# Replacements in an antibody Fv against a Curtobacterium immunity protein

Target, a contact-dependent growth inhibition system immunity protein from an unclassified Curtobacterium: MKPSLERLRELGALAPHVYDFLAAYFNYDWDLDYADAESLYADSLDRLRPTARDQYVAEARLLERELPDDESVLEYIYWVGAAIDFEGDFGVSPVEWLRGLVERLEHPRPLPSDHRESSSG

Starting Fv: VH: QVQLQQSGPRLVRPSQTLSLTCAISGDSVSSKRIFWSWIRQSPSRGLEWLGRTLYRNFWQNKYAVSVESRITVNPDTSRNQFTLQLNSVTPEDTALYYCARSPIGPIYDYGFDYWGQGTLVTVSS VL: QSALTQPASVSGSPGQSITISCTGTSSDVGYSFIVHWYQQHPDKAPKVLLYEVDYRPSGVSSRFSGSKSGNTASLTISGLQAEDQADYHCQSLALPHQEVFGGGTKLTVL

The two are predicted to dock like this:
């Protein structure tokens, strides 16, 4: 079932960090900055601190529960304005793409040697 | 090095529109993954975020609930600047106004990492 | 009436440690990893002191540290120095999409 505009706005407000990520990183020209979606994820999602990652995971899982089919995921991504070609960039359906986002957030690839400094350190 | 230079009038009469400009050097107002914001400061309310703009395929704006009916933030790529318009001002809008930059996560959320010099605006008859 | 609650003022002597609190709700400080601290000297713009609760930007002294528990974040300044006399502001993200600040805390170094 196609979500209403009011529902899309509500979900964006409940998942603001994922919303901002999608809007900022999957901009119209993102494929000029990144060779592929994998390199985009490596430069972004894989670099999250554990506490920030937990927050992103919670929001992405909320979206997965609330957007259960291809139509609802497509409408959310269209409303956000993220330039994602599900088949072309990822080779998957919209629902599979969202599952993949959750899985990448939960299981980041190891960082080579880039660490953020902490005030406790 | 990023620098934000503010300009605009210091005195505005009640019911008029407050307009301020923030000129950017060392960065672009259309930079991906950057919020450009207006923040004001008063003794009674402290720092108060007013709104921001983000460039994507088009400009996306978010505004503080308290001013959303009166505020517009306008980016200008040709002059590399962004402006604040606040309509129908009252003396309660008297404040020190700042523009500020913030990078967007998920890599780094540094908060407002560069600020303009501030513009004290008095709203008075 | 700021969205986040800070003490209006705190004071300490050189060499002492002080802590400034920033209390919000489960919809901001208790929800988001975003808690930032700003230092503001008189007639100057705020400057980022700590971001994401406890990260220090390059050039910020290790005397500044941060923590968060529940709906309250804390800034601790150890080894107080005269130049630490300033206003300190906390900031978080409040649902939905609202940046919110504390009321500010004036630190006096005696």

The site was mostly helical. The heavy chain faced target residues D20 to D33 and reached toward S44 and L48, while the light chain lay near P16, H17, R49 and Q55. Binder residues carry the prefix H: (heavy) or L: (light), target residues carry none, and numbering is sequential along each chain.

All structures and outcomes were computational predictions, with nothing measured in a laboratory. Each candidate was made from the best design so far and compared with it, and replacements were kept only where stated.

## H:P106V

H:P106, in CDR-H3, rested against F21, Y25, S44, L48 and Y56. With valine there, the candidate ranked about the same and was not kept. Valine touched only F21 and Y25, and the H:R33 salt bridge to D33 disappeared. The contacts did not explain why these losses were tolerated.

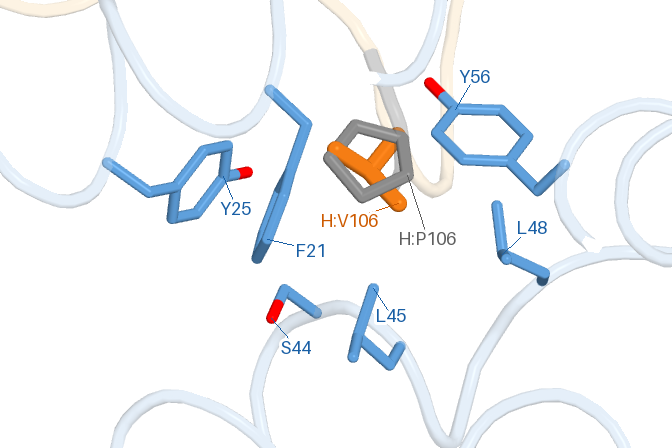
H:P106V beside F21, Y25, L48 and Y56, with the old side chain gray, the new one orange and target residues blue. In every panel, a dashed line is a polar contact in that particular model; a bond that most other predictions lack is treated as absent in the text.

## L:Y55S

In CDR-L2, L:Y55 lay against R49 and S118. Predicted affinity decreased with serine. The new residue could not be placed reliably, but it was probably too short to cover the arginine side chain as a ring can.

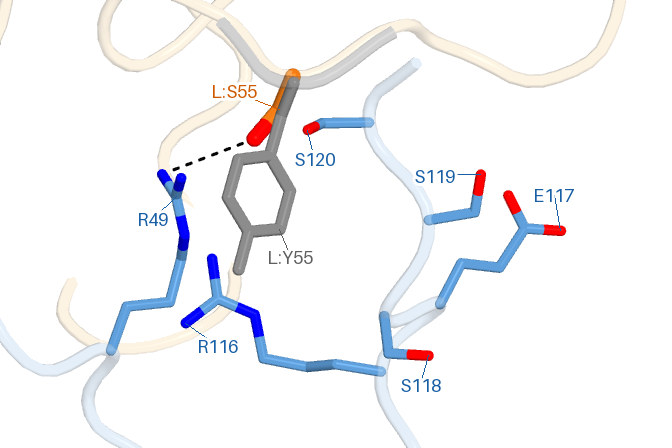
L:Y55S with target R49 and R116 to S120.

## H:L54F

H:L54, in CDR-H2, had no consistent contact with the target. The phenylalanine candidate ranked far higher and became the best design so far. The ring lay on A23 and A24, and H:R33 gained a hydrogen bond to the A24 backbone. Small alanine side chains leave a shallow nonpolar patch on a helix, which the ring apparently reached better than leucine.

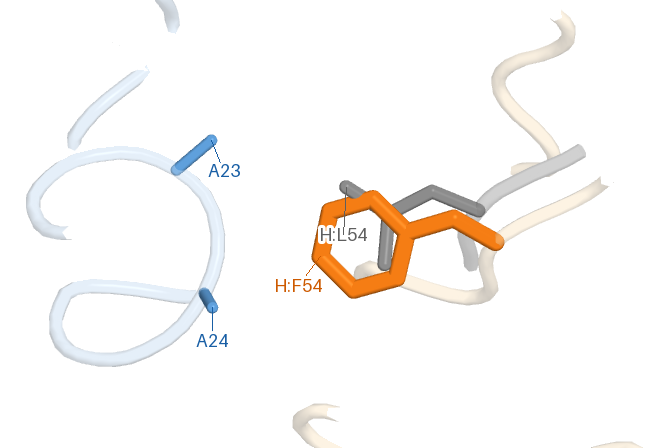
H:L54F with target A23 and A24.

## L:Y31L

L:Y31, in CDR-L1, leaned on Q55 and hydrogen-bonded to Q55, E59 and the L14 backbone. Leucine was computed to be strongly unfavorable. Its position was uncertain, but it lacks a hydroxyl, so the loss of polar contacts was a plausible cause.

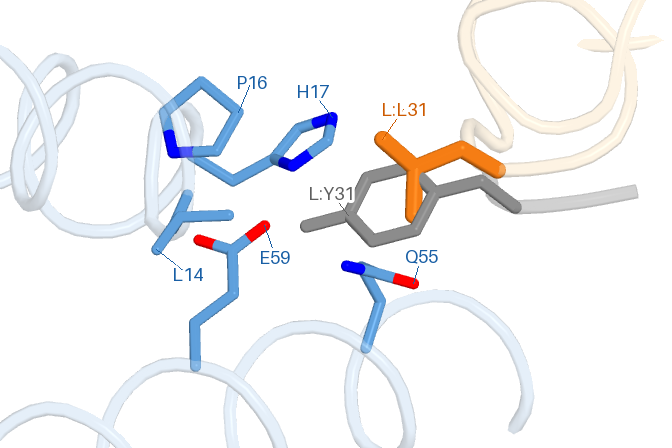
L:Y31L with target L14, H17, Q55 and E59.

## L:F33L

In the same loop, L:F33 contacted H17, T51, A52, Q55 and Y56. Leucine increased predicted affinity and was carried forward. It touched D54 and Q55, and its backbone hydrogen-bonded to Q55. Elsewhere, L:I34 reached A52 and H:F35 reached D20, while L:Y31 lost its bonds to Q55 and E59. The smaller side chain may have let the loop settle differently against the helix.

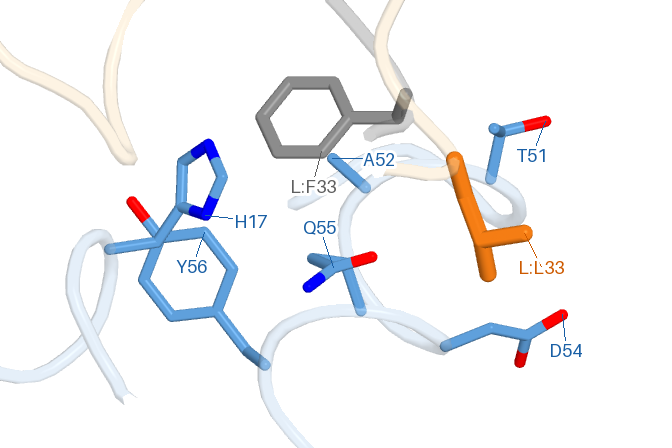
L:F33L with target H17, A52, D54, Q55 and Y56.

## H:G105K

H:G105, in CDR-H3, only grazed F21, Y25 and Y56. The lysine candidate ranked far lower. No dependable placement emerged for the lysine, although burying a charge among aromatic side chains would be expected to be costly.

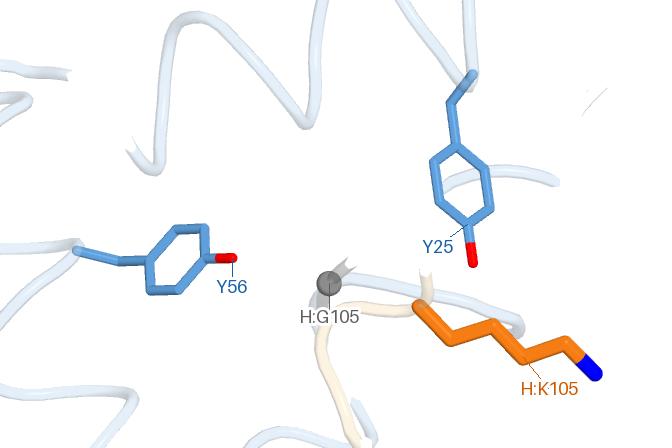
H:G105K with target Y25 and Y56.

## H:G105L

The same glycine, at the edge of F21, Y25 and Y56, was replaced by leucine. Predicted affinity was essentially unchanged, and glycine stayed. Leucine contacted those rings and S44, but H:P106 lost F21, Y25 and S44. One residue seemingly took over its neighbor's packing for little net gain. This tolerance of bulk suggested that charge had been the difficulty with lysine.

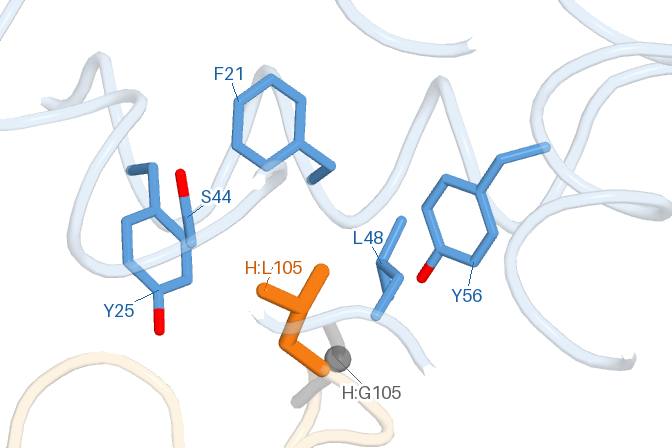
H:G105L with target F21, Y25, S44 and Y56.

## L:H97F

L:H97, in CDR-L3, touched only A13 at this stage. Phenylalanine was computed to be favorable and entered the best design so far. It spread across G12, A13, P16 and Y19, a largely nonpolar surface that probably suited it better than the smaller, more polar histidine.

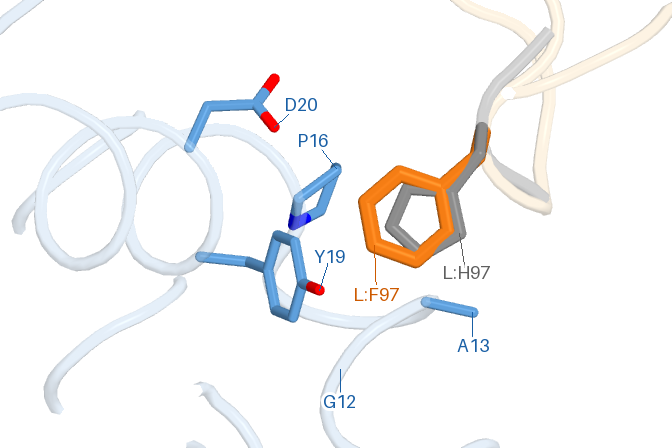
L:H97F with target G12, A13, P16 and Y19.

## H:F54I and L:L93T

H:F54 covered A23 and A24, and L:L93, in CDR-L3, touched P16. Replacing both decreased predicted affinity. Isoleucine made no consistent contact, threonine touched H17 instead of P16, and H:R33 lost its bond to the A24 backbone. Uncovering the alanines may have contributed, but this candidate could not separate the two replacements.

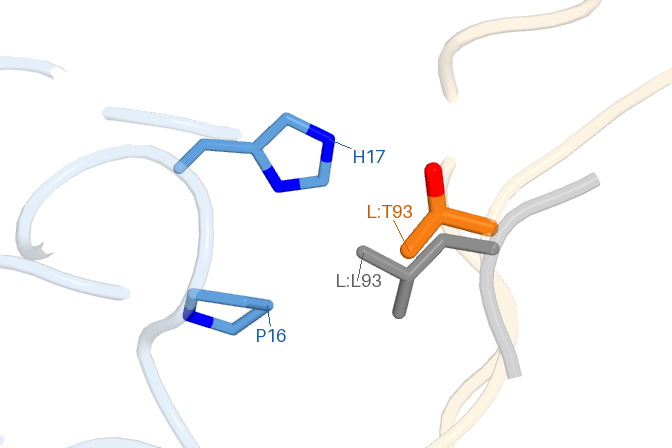
L:L93T with target P16 and H17.

## H:R33T

H:R33, in CDR-H1, lay along A24 and Y25, hydrogen-bonded to the A24 backbone and formed a salt bridge with D33. With threonine, predicted affinity decreased sharply. Only the Y25 contact survived, and H:K32 switched its salt bridge from D33 to D29. Threonine presumably lacked both the reach and the charge to span the helix and the acidic residue.

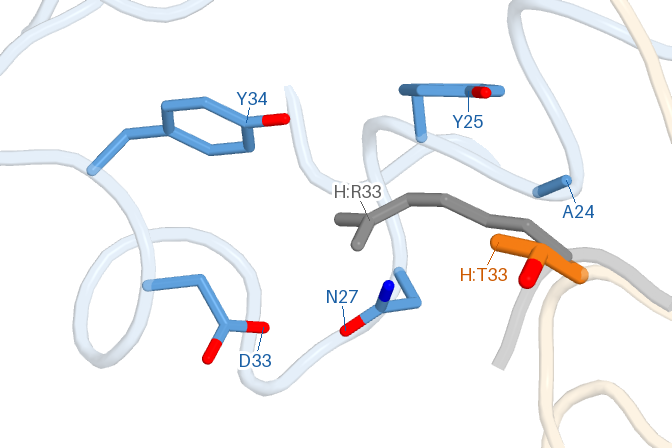
H:R33T with target A24, Y25 and D33.

## H:Q60N

H:Q60, in CDR-H2, formed a hydrogen bond with Y19. Asparagine ranked far lower. It made only marginal contact with Y19, suggesting that the same amide on a side chain one methylene shorter could no longer reach its partner.

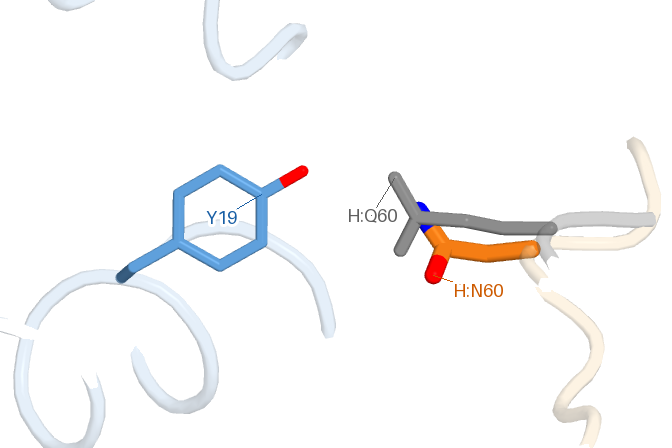
H:Q60N with target Y19.

## L:F97L

L:F97 spanned G12, A13, P16 and Y19. Its replacement by leucine was computed to be unfavorable. Leucine held A13 and P16 but missed G12 and Y19. Taken with the histidine comparison, this implied a preference for a side chain that was broad as well as nonpolar.

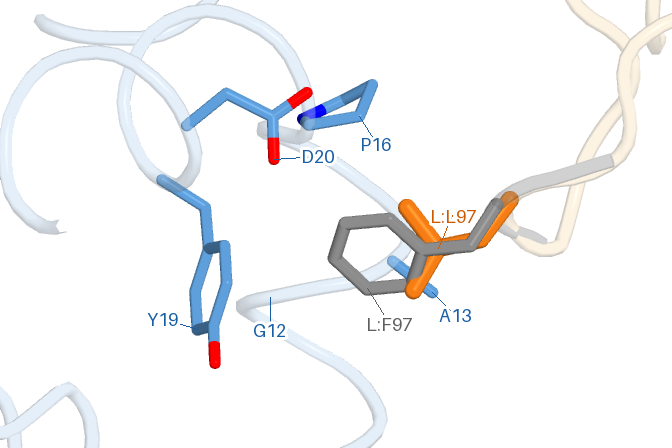
L:F97L with target G12, A13, P16 and Y19.

## H:F54I

H:F54, which lay over A23 and A24, was here replaced alone. The candidate ranked lower. Isoleucine did not engage the target consistently, H:R33 lost its A24 hydrogen bond, and H:K32 moved from D33 to D29. Like leucine, isoleucine seemed unable to stand in for the ring, which could also account for the earlier paired result.

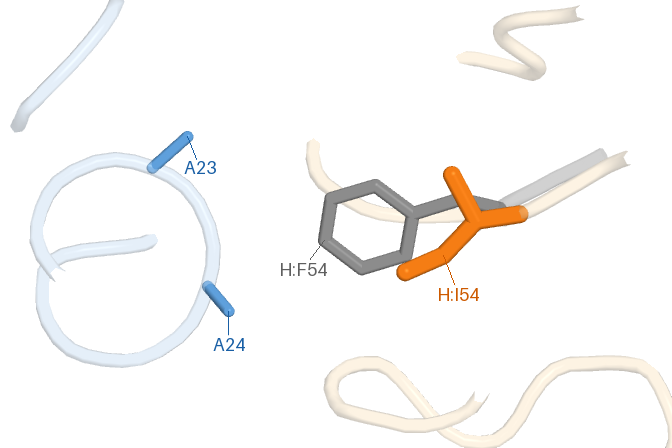
H:F54I with target A23 and A24.

## H:R33M and L:V53S

H:R33 linked A24, Y25 and D33, whereas L:V53, in CDR-L2, merely brushed T51. Together the replacements were computed to be unfavorable. Methionine still lay on A24 and Y25 but formed neither the hydrogen bond nor the salt bridge, and serine remained peripheral. Losing the polar contacts of arginine was the likelier cause, consistent with H:R33T, although neither replacement was tested alone.

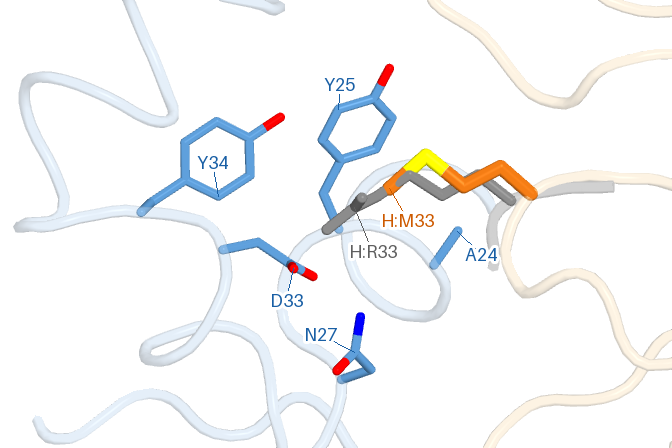
H:R33M with target A24, Y25 and D33.

## L:I34Q

L:I34, in CDR-L1, sat against H17, A52 and Q55. Glutamine brought a large decrease in predicted affinity. It touched and hydrogen-bonded to H17 but left A52 and Q55, and neighboring contacts shifted. The new bond apparently did not repay the lost nonpolar packing.

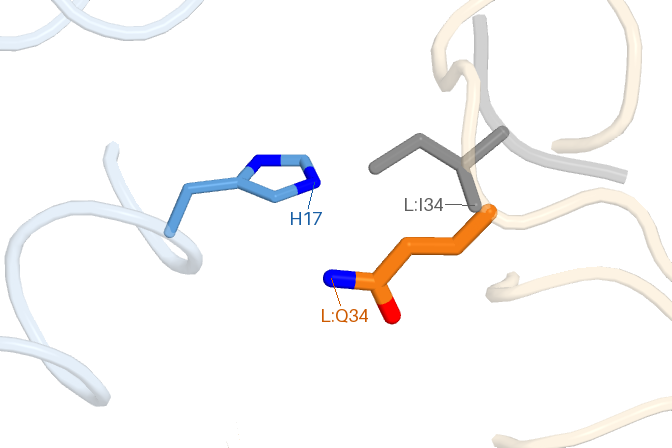
L:I34Q with target H17, the old binder superimposed on the new pose.

## L:D54N and L:P96G

L:D54, in CDR-L2, by then had no stable target contact, and L:P96, in CDR-L3, scarcely reached A13. The candidate ranked higher, and both replacements were kept. Asparagine also lacked stable contact, while glycine formed a backbone-to-backbone hydrogen bond with A13. The H:I104 backbone gained a bond to Y25, and L:Y31 lost its hold on L14. Unlike proline, glycine is flexible and has a backbone NH, which offered a plausible explanation, but its contribution was not isolated.

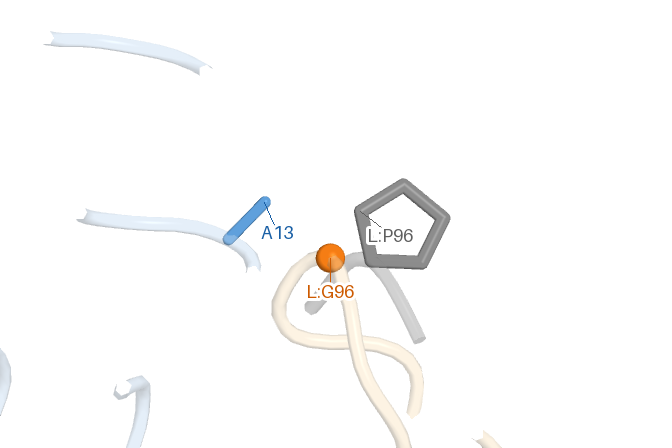
L:P96G with target A13.

## L:Y55M

L:Y55 still rested on R49. Methionine decreased predicted affinity. It preserved the R49 contact, although the bond between H:I104 and Y25 was lost. Since serine had also ranked lower, an aromatic face against the arginine may have mattered more than contact alone.

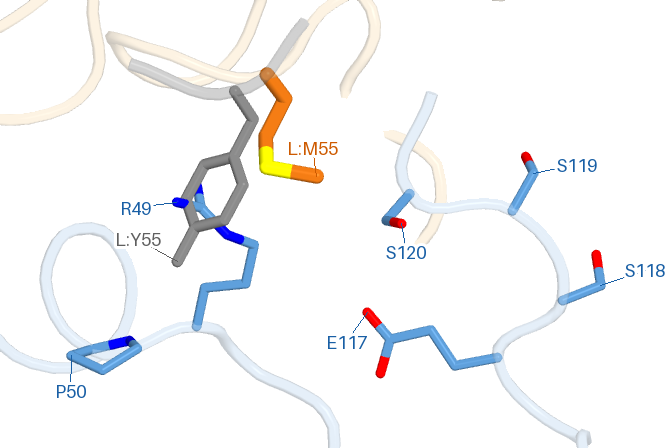
L:Y55M with target R49, P50 and E117 to S120.

## The final design and the preferences of the target

The best design overall carried H:L54F, L:F33L, L:D54N, L:P96G and L:H97F. It ranked far higher than the starting Fv, and its interface was predicted with confidence.

Final Fv: VH: QVQLQQSGPRLVRPSQTLSLTCAISGDSVSSKRIFWSWIRQSPSRGLEWLGRTFYRNFWQNKYAVSVESRITVNPDTSRNQFTLQLNSVTPEDTALYYCARSPIGPIYDYGFDYWGQGTLVTVSS VL: QSALTQPASVSGSPGQSITISCTGTSSDVGYSLIVHWYQQHPDKAPKVLLYEVNYRPSGVSSRFSGSKSGNTASLTISGLQAEDQADYHCQSLALGFQEVFGGGTKLTVL

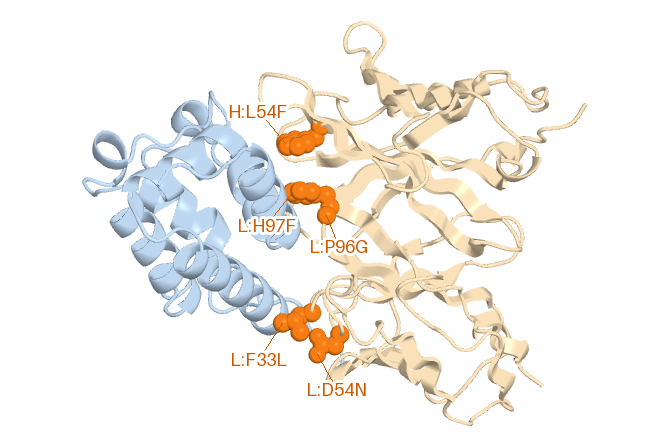
The whole final complex, with the target pale blue, the binder pale orange and side chains that differ from the start as orange spheres.

The predictions favored aromatic rings at H:54 over A23 and A24, at L:97 over the patch from G12 to Y19, and at L:55 against R49. They also favored polar side chains with enough reach: arginine at H:33 for D33 and the A24 backbone, and glutamine at H:60 for Y19. Near A52 and Q55 they preferred aliphatic residues, leucine at L:33 and isoleucine at L:34. Tyrosine was strongly preferred to leucine at L:31 when tested, although its contacts did not persist in the final design. Glycine at L:96 was favored in combination with asparagine at L:54. The aromatic surface under CDR-H3 accepted leucine at H:105 or valine at H:106 without benefit.

The predictions argued against placing lysine on that aromatic surface, putting a polar residue at L:34, shortening H:R33 or H:Q60, and exchanging the rings at H:54, L:55 or L:97 for nonaromatic side chains.